Client: The target is the mycothiol-dependent maleylpyruvate isomerase metal-binding domain-containing protein from Actinomycetes.

Target sequence: MNVDQQRQDYVAALDWVSGLIAATRPDQLGLPTPCVEFDVRALIGHLIGTALRGRGTVTRAYLRGTPHVVTDVADAELAPTFSGLAAEIARAATDLRSDELVTAAWGECSAYDALRGFTVETVTHGWDLAVATGQDPTVLDAVAARLLASSTELVPTRLRGVMYDDAAPTASSSATERLAYALGHQRVRGE

Starting minibinder: MLDEEILEKIIKELKKYRNKLDAEEFKEKAREKVFEAFKDYDDKEEVEKIFKDIVYLLYFIPKR

In silico complex, binder last:
């Protein structure tokens, strides 16, 4: 895996999610998502928080204090707020070197590992948003396939029974859906 | 090998803080709980790895 491909994949994931948010109708903001704690509005607010943290990392100007869910953005501003962050990230990420150390909210790591982590997060929650709003969840299947091929430890075995129930089986031809299921997400709540 | 019952207790407790703490506060709370619980564990790199995994999986890509 190289940092140029991972950068391109992160930017592609951000562009995809930008489109998903823009196509989400106001009457869908209260719909449930595969994330038990998030309705659609909260999931978008979490994605904005993720993008704020991603921008901080790739610009090397990481600012503390980003909440789990951003709640102070008006509904009409959700899409332009996210797409603005995506554009800043795309511009700033072009000069990252693979092995340079960066600060991500989960810890210091290589730029490659940070980009990969943001991509996994963005694609997985993109899948959550797409299925919740009836949009196409397969657009980034090529990106998801690369993430699955490069990831032997998406959820460590010792944590799967502790943090996530065992992954529900899926024979989906969509790599994005397989990625989400590997991380314990699924189309119906397994209660 | 890290004790799964101890990990389960830590994870349940940390879930209570997700909506109360920002990302850095959550990371510091998780650090406190993991490193205190495993302070006598020999493989410090394994403790560091599980700490990072817990933060990422609970705060950034939560499902339940």
């Amino acid at each position: 895996m190289n940092v140029d491909q991972q950068r391109q994949d992160y930017v592609a994931a951000l562009d995809w999610v930008s489109g998903l948010i823009a196509a989400t109708r106001p009457d869908q903001l209260g719909l449930p998502t595969p994330c038990v704690e998030f309705d659609v509005r909260a999931l978008i607010g979490h994605l904005i928080g993720t993008a704020l943290r991603g921008r901080g990392t790739v610009t090397r100007a990481y600012l503390r204090g980003t909440p789990h869910v951003v709640t102070d953005v008006a509904d009409a501003e959700l899409a332009p707020t996210f797409s603005g962050l995506a554009a800043e990230i795309a511009r700033a990420a072009t000069d990252l070197r693979s092995d340079e150390l960066v600060t991500a909210a989960w810890g210091e790591c290589s730029a490659y590992d940070a980009l990969r982590g943001f991509t996994v997060e963005t694609v997985t929650h993109g899948w959550d948003l797409a299925v919740a709003t009836g949009q196409d969840p397969t657009v980034l299947d090529a990106v998801a396939a690369r993430l699955l091929a490069s990831s032997t430890e998406l959820v460590p075995t010792r944590l799967r029974g502790v943090m996530y129930d065992d992954a529900a089986p899926t024979a989906s031809s969509s790599a994005t859906e397989r990625l989400a299921y590997a991380l314990g997400h699924q189309r119906v709540r397994g209660e | 090998m890290l004790d799964e019952e101890i990990l389960e207790k830590i994870i349940k407790e940390l879930k209570k803080y997700r909506n109360k703490l920002d990302a850095e506060e959550f990371k510091e709370k998780a650090r406190e709980k993991v490193f205190e619980a495993f302070k006598d564990y020999d493989d410090k790199e394994e403790v560091e790895k599980i700490f990072k995994d817990i933060v990422y999986l609970l705060y950034f890509i939560p499902k339940r």

Consultant: Every structure and binding outcome here is a model's prediction, plausible but unmeasured.

Client: Suppose the binder takes F60Y. Is that an upgrade?

Consultant: No, the prediction is more of a wash. Both rings, in helix 3, sit against target R53, A105, W106 and E121, with backbone hydrogen bonds to target H46 and H125. Tyrosine adds a hydrogen bond to target R53 and touches T50 and F118, to no evident benefit. The starting design remains the reference.

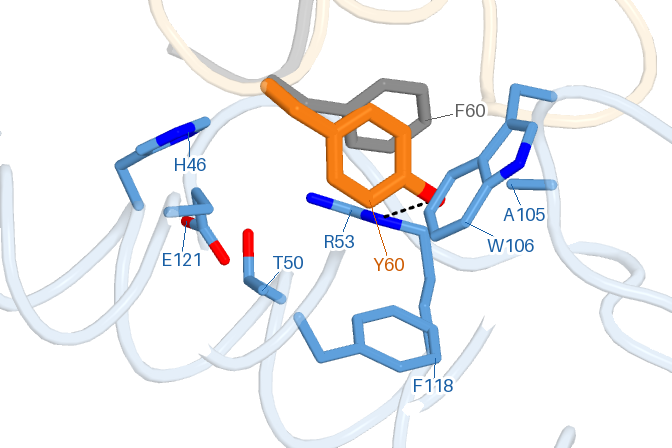
F60Y, with the old side chain gray, the new one orange, and target residues including R53, W106 and F118 blue. Only one of the repeated predictions is pictured each time, with dashes for its possible hydrogen bonds; the text counts only contacts that most of the models share.

Client: Does I11R damage binding?

Consultant: It doesn't; predicted binding improves, and this variant becomes the reference. In helix 1, isoleucine rests against target V162 and M163. Arginine keeps the M163 contact and hydrogen-bonds to the V162 backbone. Its long stem and polar tip probably suit a spot offering both greasy surface and a backbone partner.

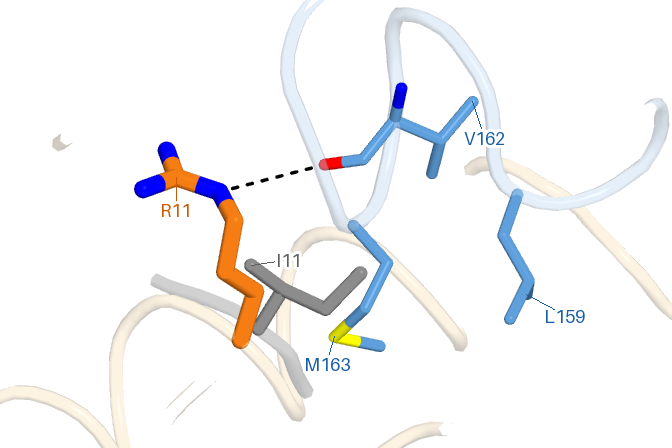
I11R beside target L159, V162 and M163.

Client: After L21I/R64K, how well does the binder bind?

Consultant: Less well than before, by prediction. Binder loop residue 21 only grazes target H68 either way. At the binder's tail, R64 forms a salt bridge with target D165, which lysine hardly reaches. Arginine's reach may matter, though the mutations aren't separated.

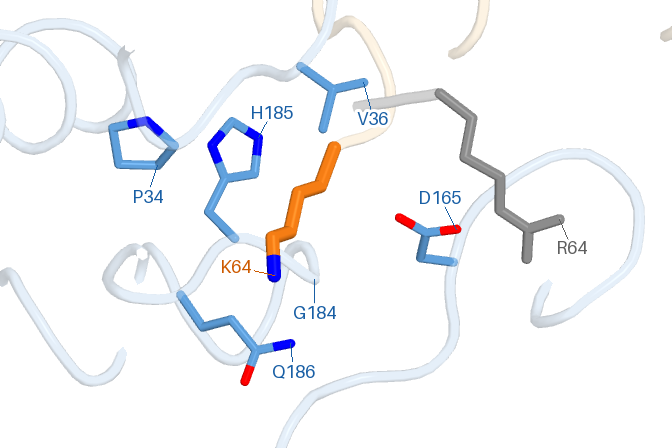
R64K near target V36 and D165, with the old binder overlaid on the new pose.

Client: Pick the word for D53Q/R64N: stronger or weaker?

Consultant: Weaker, as modelled. In helix 3, glutamine keeps aspartate's contact with target P156 and adds a hydrogen bond to target R158. Neutral asparagine gives up the tail's salt bridge to target D165, a loss that may outweigh the gain.

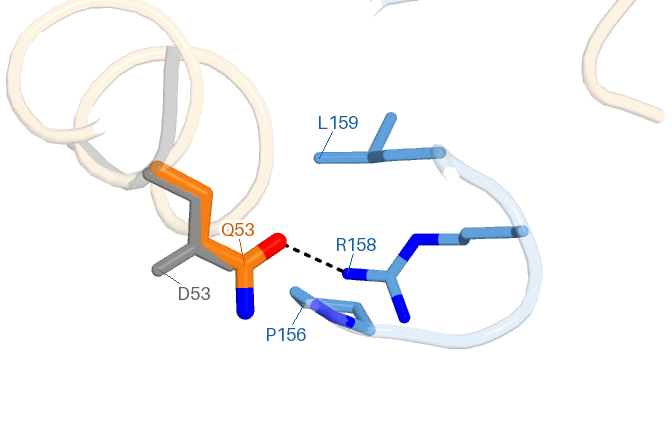
D53Q beside target P156, R158 and L159.

Client: Does E24K/L57F gain or lose affinity compared with the reference?

Consultant: It loses a great deal of predicted affinity. In the reference, E24 in helix 2 hydrogen-bonds to target Y62 and touches target R64, while L57 in helix 3 nestles against target V155, L159 and Y164. The variant can't be placed reliably, so charge repulsion and crowding by the ring are only guesses.

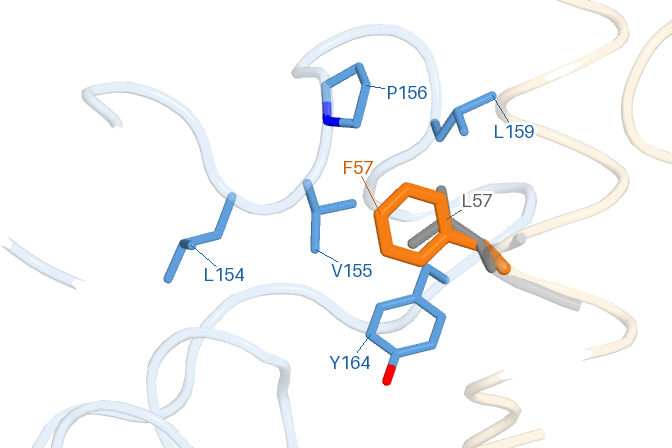
L57F with target V155, L159 and Y164.

Client: Is R18N/K63Y likely to gain or lose affinity?

Consultant: It is expected to lose heavily. Shortening R18 in helix 1 removes its salt bridge to target E37 and most contact with target H68. In the tail, tyrosine finds a hydrogen bond to the target's M163 backbone but forfeits lysine's salt bridge to D165. The lost charge pairs plausibly explain the drop.

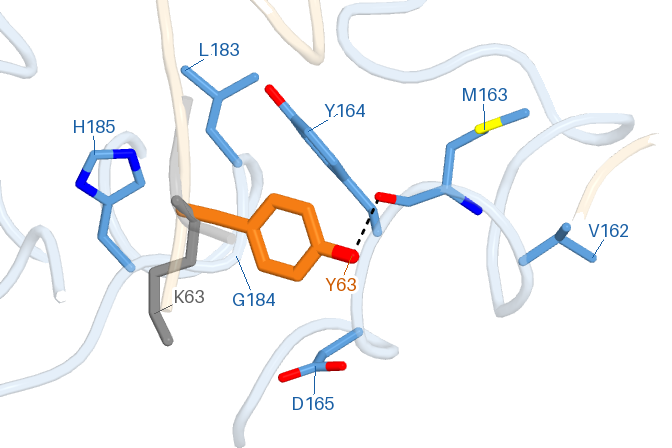
K63Y among target M163, Y164, D165 and G184.

Client: Would swapping in L7Q be an upgrade?

Consultant: No, a predicted downgrade. Leucine in helix 1 leans on target M163, whereas glutamine finds no lasting contact. A polar amide seems a poor match for this hydrophobic patch.

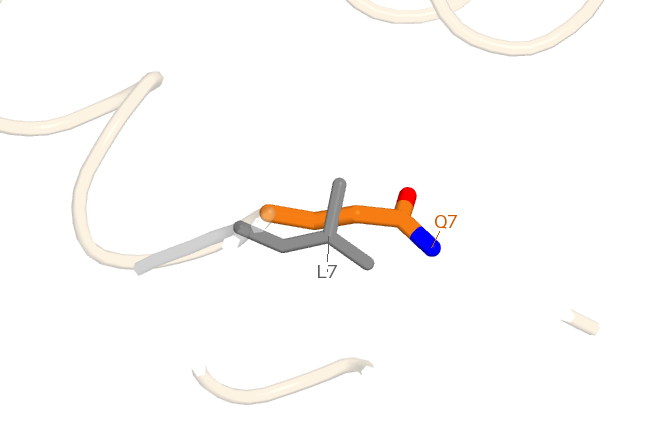
L7Q, with the old binder overlaid on the new pose and no target residue near enough to draw.

Client: Assess whether L7M/I54Y damages binding.

Consultant: It does; modelled binding suffers. Methionine shifts from leucine's partner, target M163, to L159 and V162. Position 54 in helix 3 touches target M163 with either side chain. Shape may matter as well as hydrophobicity, but neither mutation can be singled out.

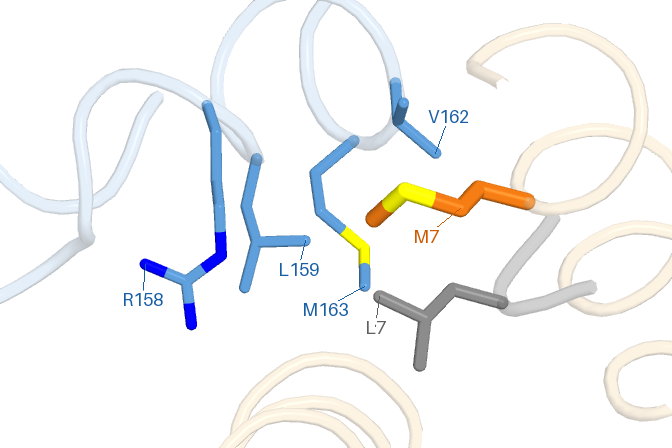
L7M near target L159, V162 and M163.

Client: How well does it bind after R18I?

Consultant: Less well, the prediction suggests. Isoleucine still touches target H68 but cannot pair with target E37. With R18 changed alone, this supports a role for its salt bridge, although other polar contacts also disappear.

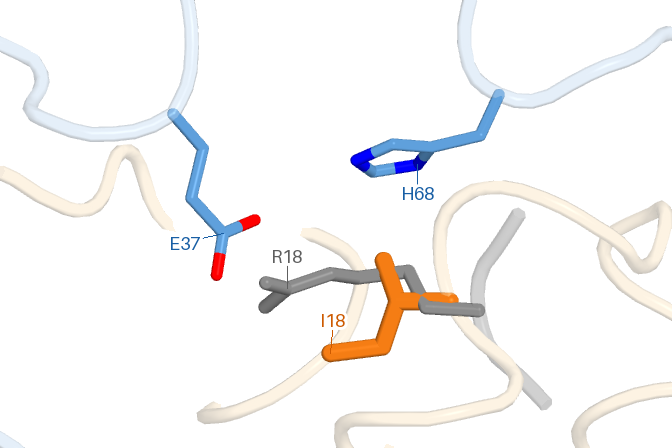
R18I beside target E37 and H68.

Client: Stronger or weaker with D22E/L58V?

Consultant: Much weaker, by prediction. At binder loop position 22, glutamate keeps contact with target G65 and adds a hydrogen bond to its backbone. In helix 3, the shorter valine nearly loses leucine's hold on target M163. That lost packing is a plausible, unproven cause.

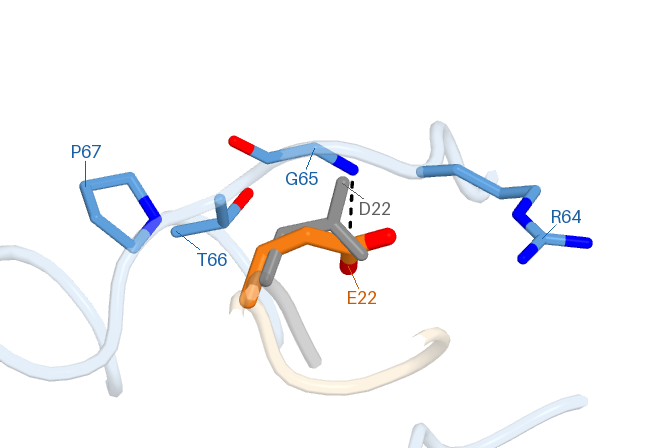
D22E beside target R64, G65 and T66.

Client: Does Y59S gain or lose affinity against the reference?

Consultant: Neither; computed affinity is about conserved, and the reference keeps Y59. This helix 3 tyrosine lies against target R53 and H68 and hydrogen-bonds with the latter, while serine scarcely meets the target. The contacts don't explain why that costs so little.

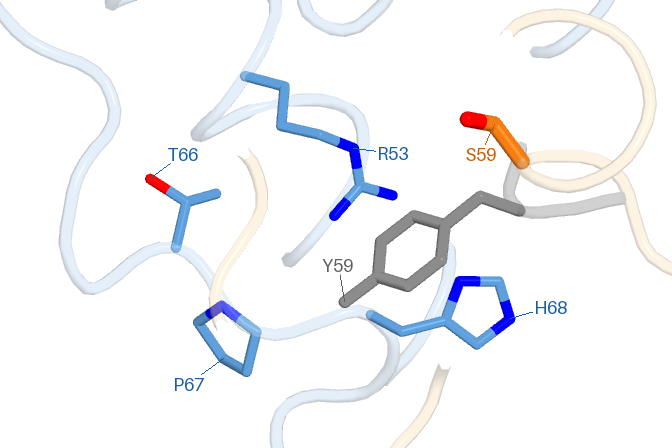
Y59S near target R53 and H68.

Client: Which way is affinity likely to go with I10F?

Consultant: Sharply down, in the model. Isoleucine in helix 1 only brushes target M163, and phenylalanine makes no stable contact. Farther off, binder I61 loses its packing against target Y164, and binder R64 its salt bridge to target D165. The bulky ring might disturb the binder's own packing; local contacts offer no explanation.

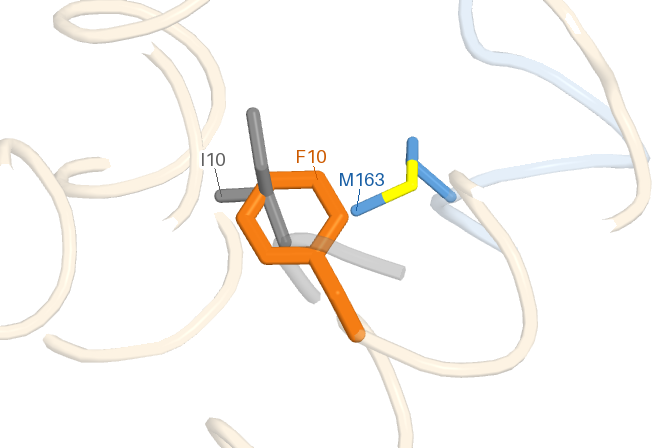
I10F with target M163.

Client: Suppose K27I goes in. An upgrade?

Consultant: No, a computed downgrade. Lysine in helix 2 skims target A105, W106 and G107, while isoleucine settles against A105. That added contact leaves the decline unexplained.

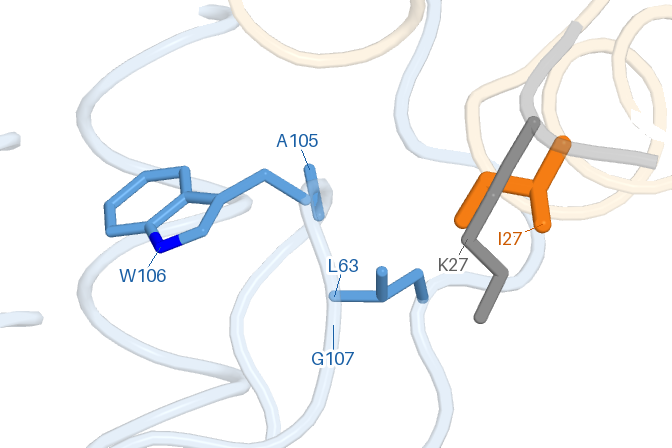
K27I near target A105, W106 and G107.

Client: Does E4T/I61V harm binding?

Consultant: It does; predicted binding suffers. Position 4 in helix 1 touches target V162 either way. In the tail, valine keeps the backbone hydrogen bond to target Y164, but trades packing against Y164 and L183 for T124. Isoleucine may fill that space better, though E4T could contribute.

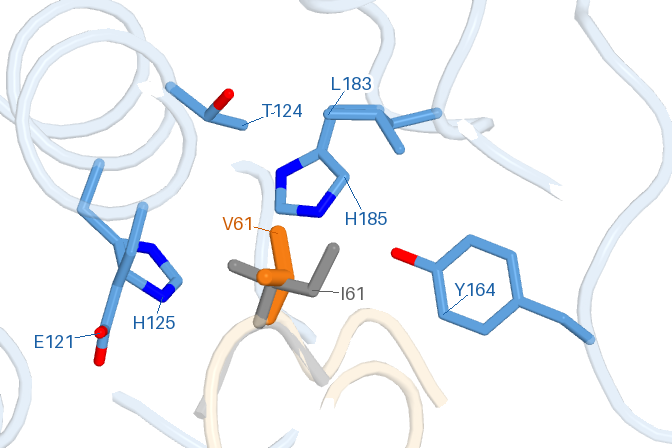
I61V among target E121, T124, Y164 and L183.

Client: After L58Y/P62W, how well does it bind?

Consultant: Far less well, as modelled. Tyrosine retains leucine's contact with target M163. In the tail, proline fits against target F38 and H46, whereas tryptophan lies on E37, and neighbouring binder I61 loses its backbone hydrogen bond to target Y164. The larger rings may displace the tail.

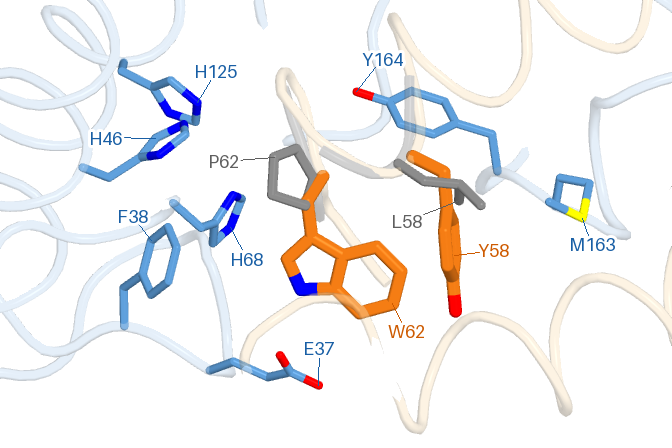
P62W and L58Y with target E37, F38, H46 and M163.

Client: Which word fits E46D/F60L: stronger or weaker?

Consultant: Stronger, by prediction, and both mutations join I11R in the reference. In helix 3, aspartate preserves glutamate's salt bridge to target R158. Leucine keeps the backbone hydrogen bonds to target H46 and H125 and the contact with W106, while exchanging R53 and A105 for F118 and E121. It may fit this pocket better than a ring, but neither mutation is isolated.

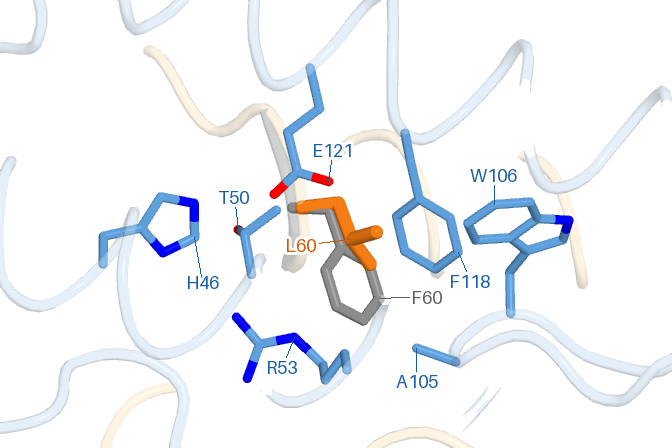
F60L among target H46, W106, F118 and E121.

Client: Does R11V gain or lose affinity relative to that reference?

Consultant: It loses a lot of predicted affinity. Valine touches target V162 and M163, as the original isoleucine does, but cannot make arginine's hydrogen bond to the V162 backbone. Binder L2, E4 and L7 also lose contacts, suggesting that arginine helps seat helix 1.

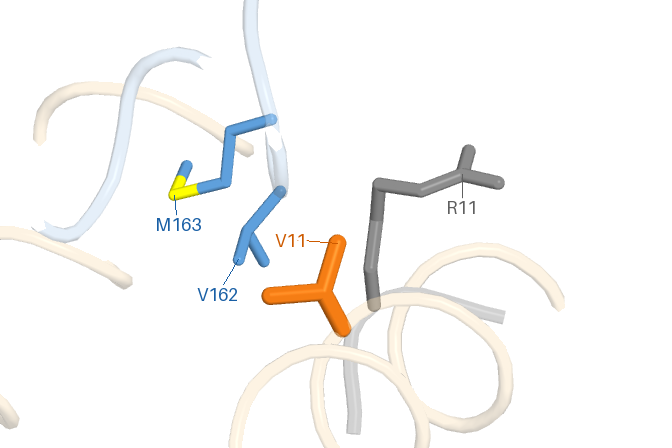
R11V beside target V162 and M163.

Client: Which design is best overall?

Consultant: The I11R/E46D/F60L variant, predicted to bind far better than the start, with a confidently modelled interface.

Final sequence: MLDEEILEKIRKELKKYRNKLDAEEFKEKAREKVFEAFKDYDDKEDVEKIFKDIVYLLYLIPKR

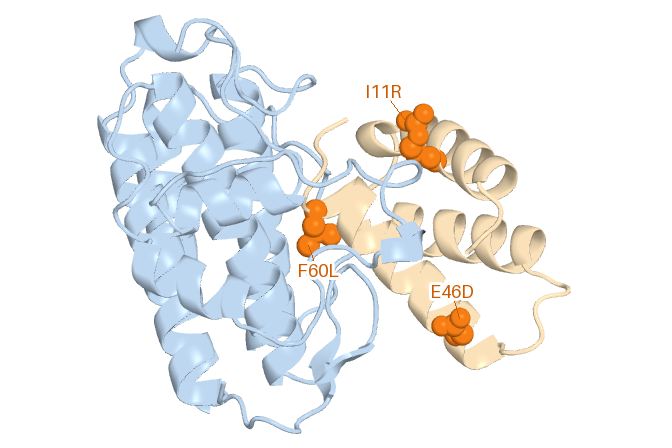
The final complex, with the target pale blue, the binder pale orange and the side chains changed from the start as orange spheres.

Client: What does this target want from a binder?

Consultant: The predictions favor aliphatic side chains at binder positions 7, 54, 57 and 58, covering the target patch formed by V155, L159, V162, M163 and Y164. Beside them, they favor arginine at binder position 11 over isoleucine or valine, probably for its hydrogen bond to the target backbone.

Binder L60, I61 and P62 supply compact packing, with the first two making backbone hydrogen bonds to target H46, H125 and Y164. Around these, the favored design pairs charges: binder R18 with target E37, binder D46 with target R158, and binder K63 and R64 with target D165. Binder position 59 tolerates serine.

The predictions argue against breaking the salt bridges to target E37 and D165, or giving the binder glutamine at 7, phenylalanine at 10 or isoleucine at 27. Less certainly, since the evidence comes from paired mutations, they discourage aromatic rings at binder positions 54, 57, 58, 62 and 63, and trimming 58 or 61 to valine.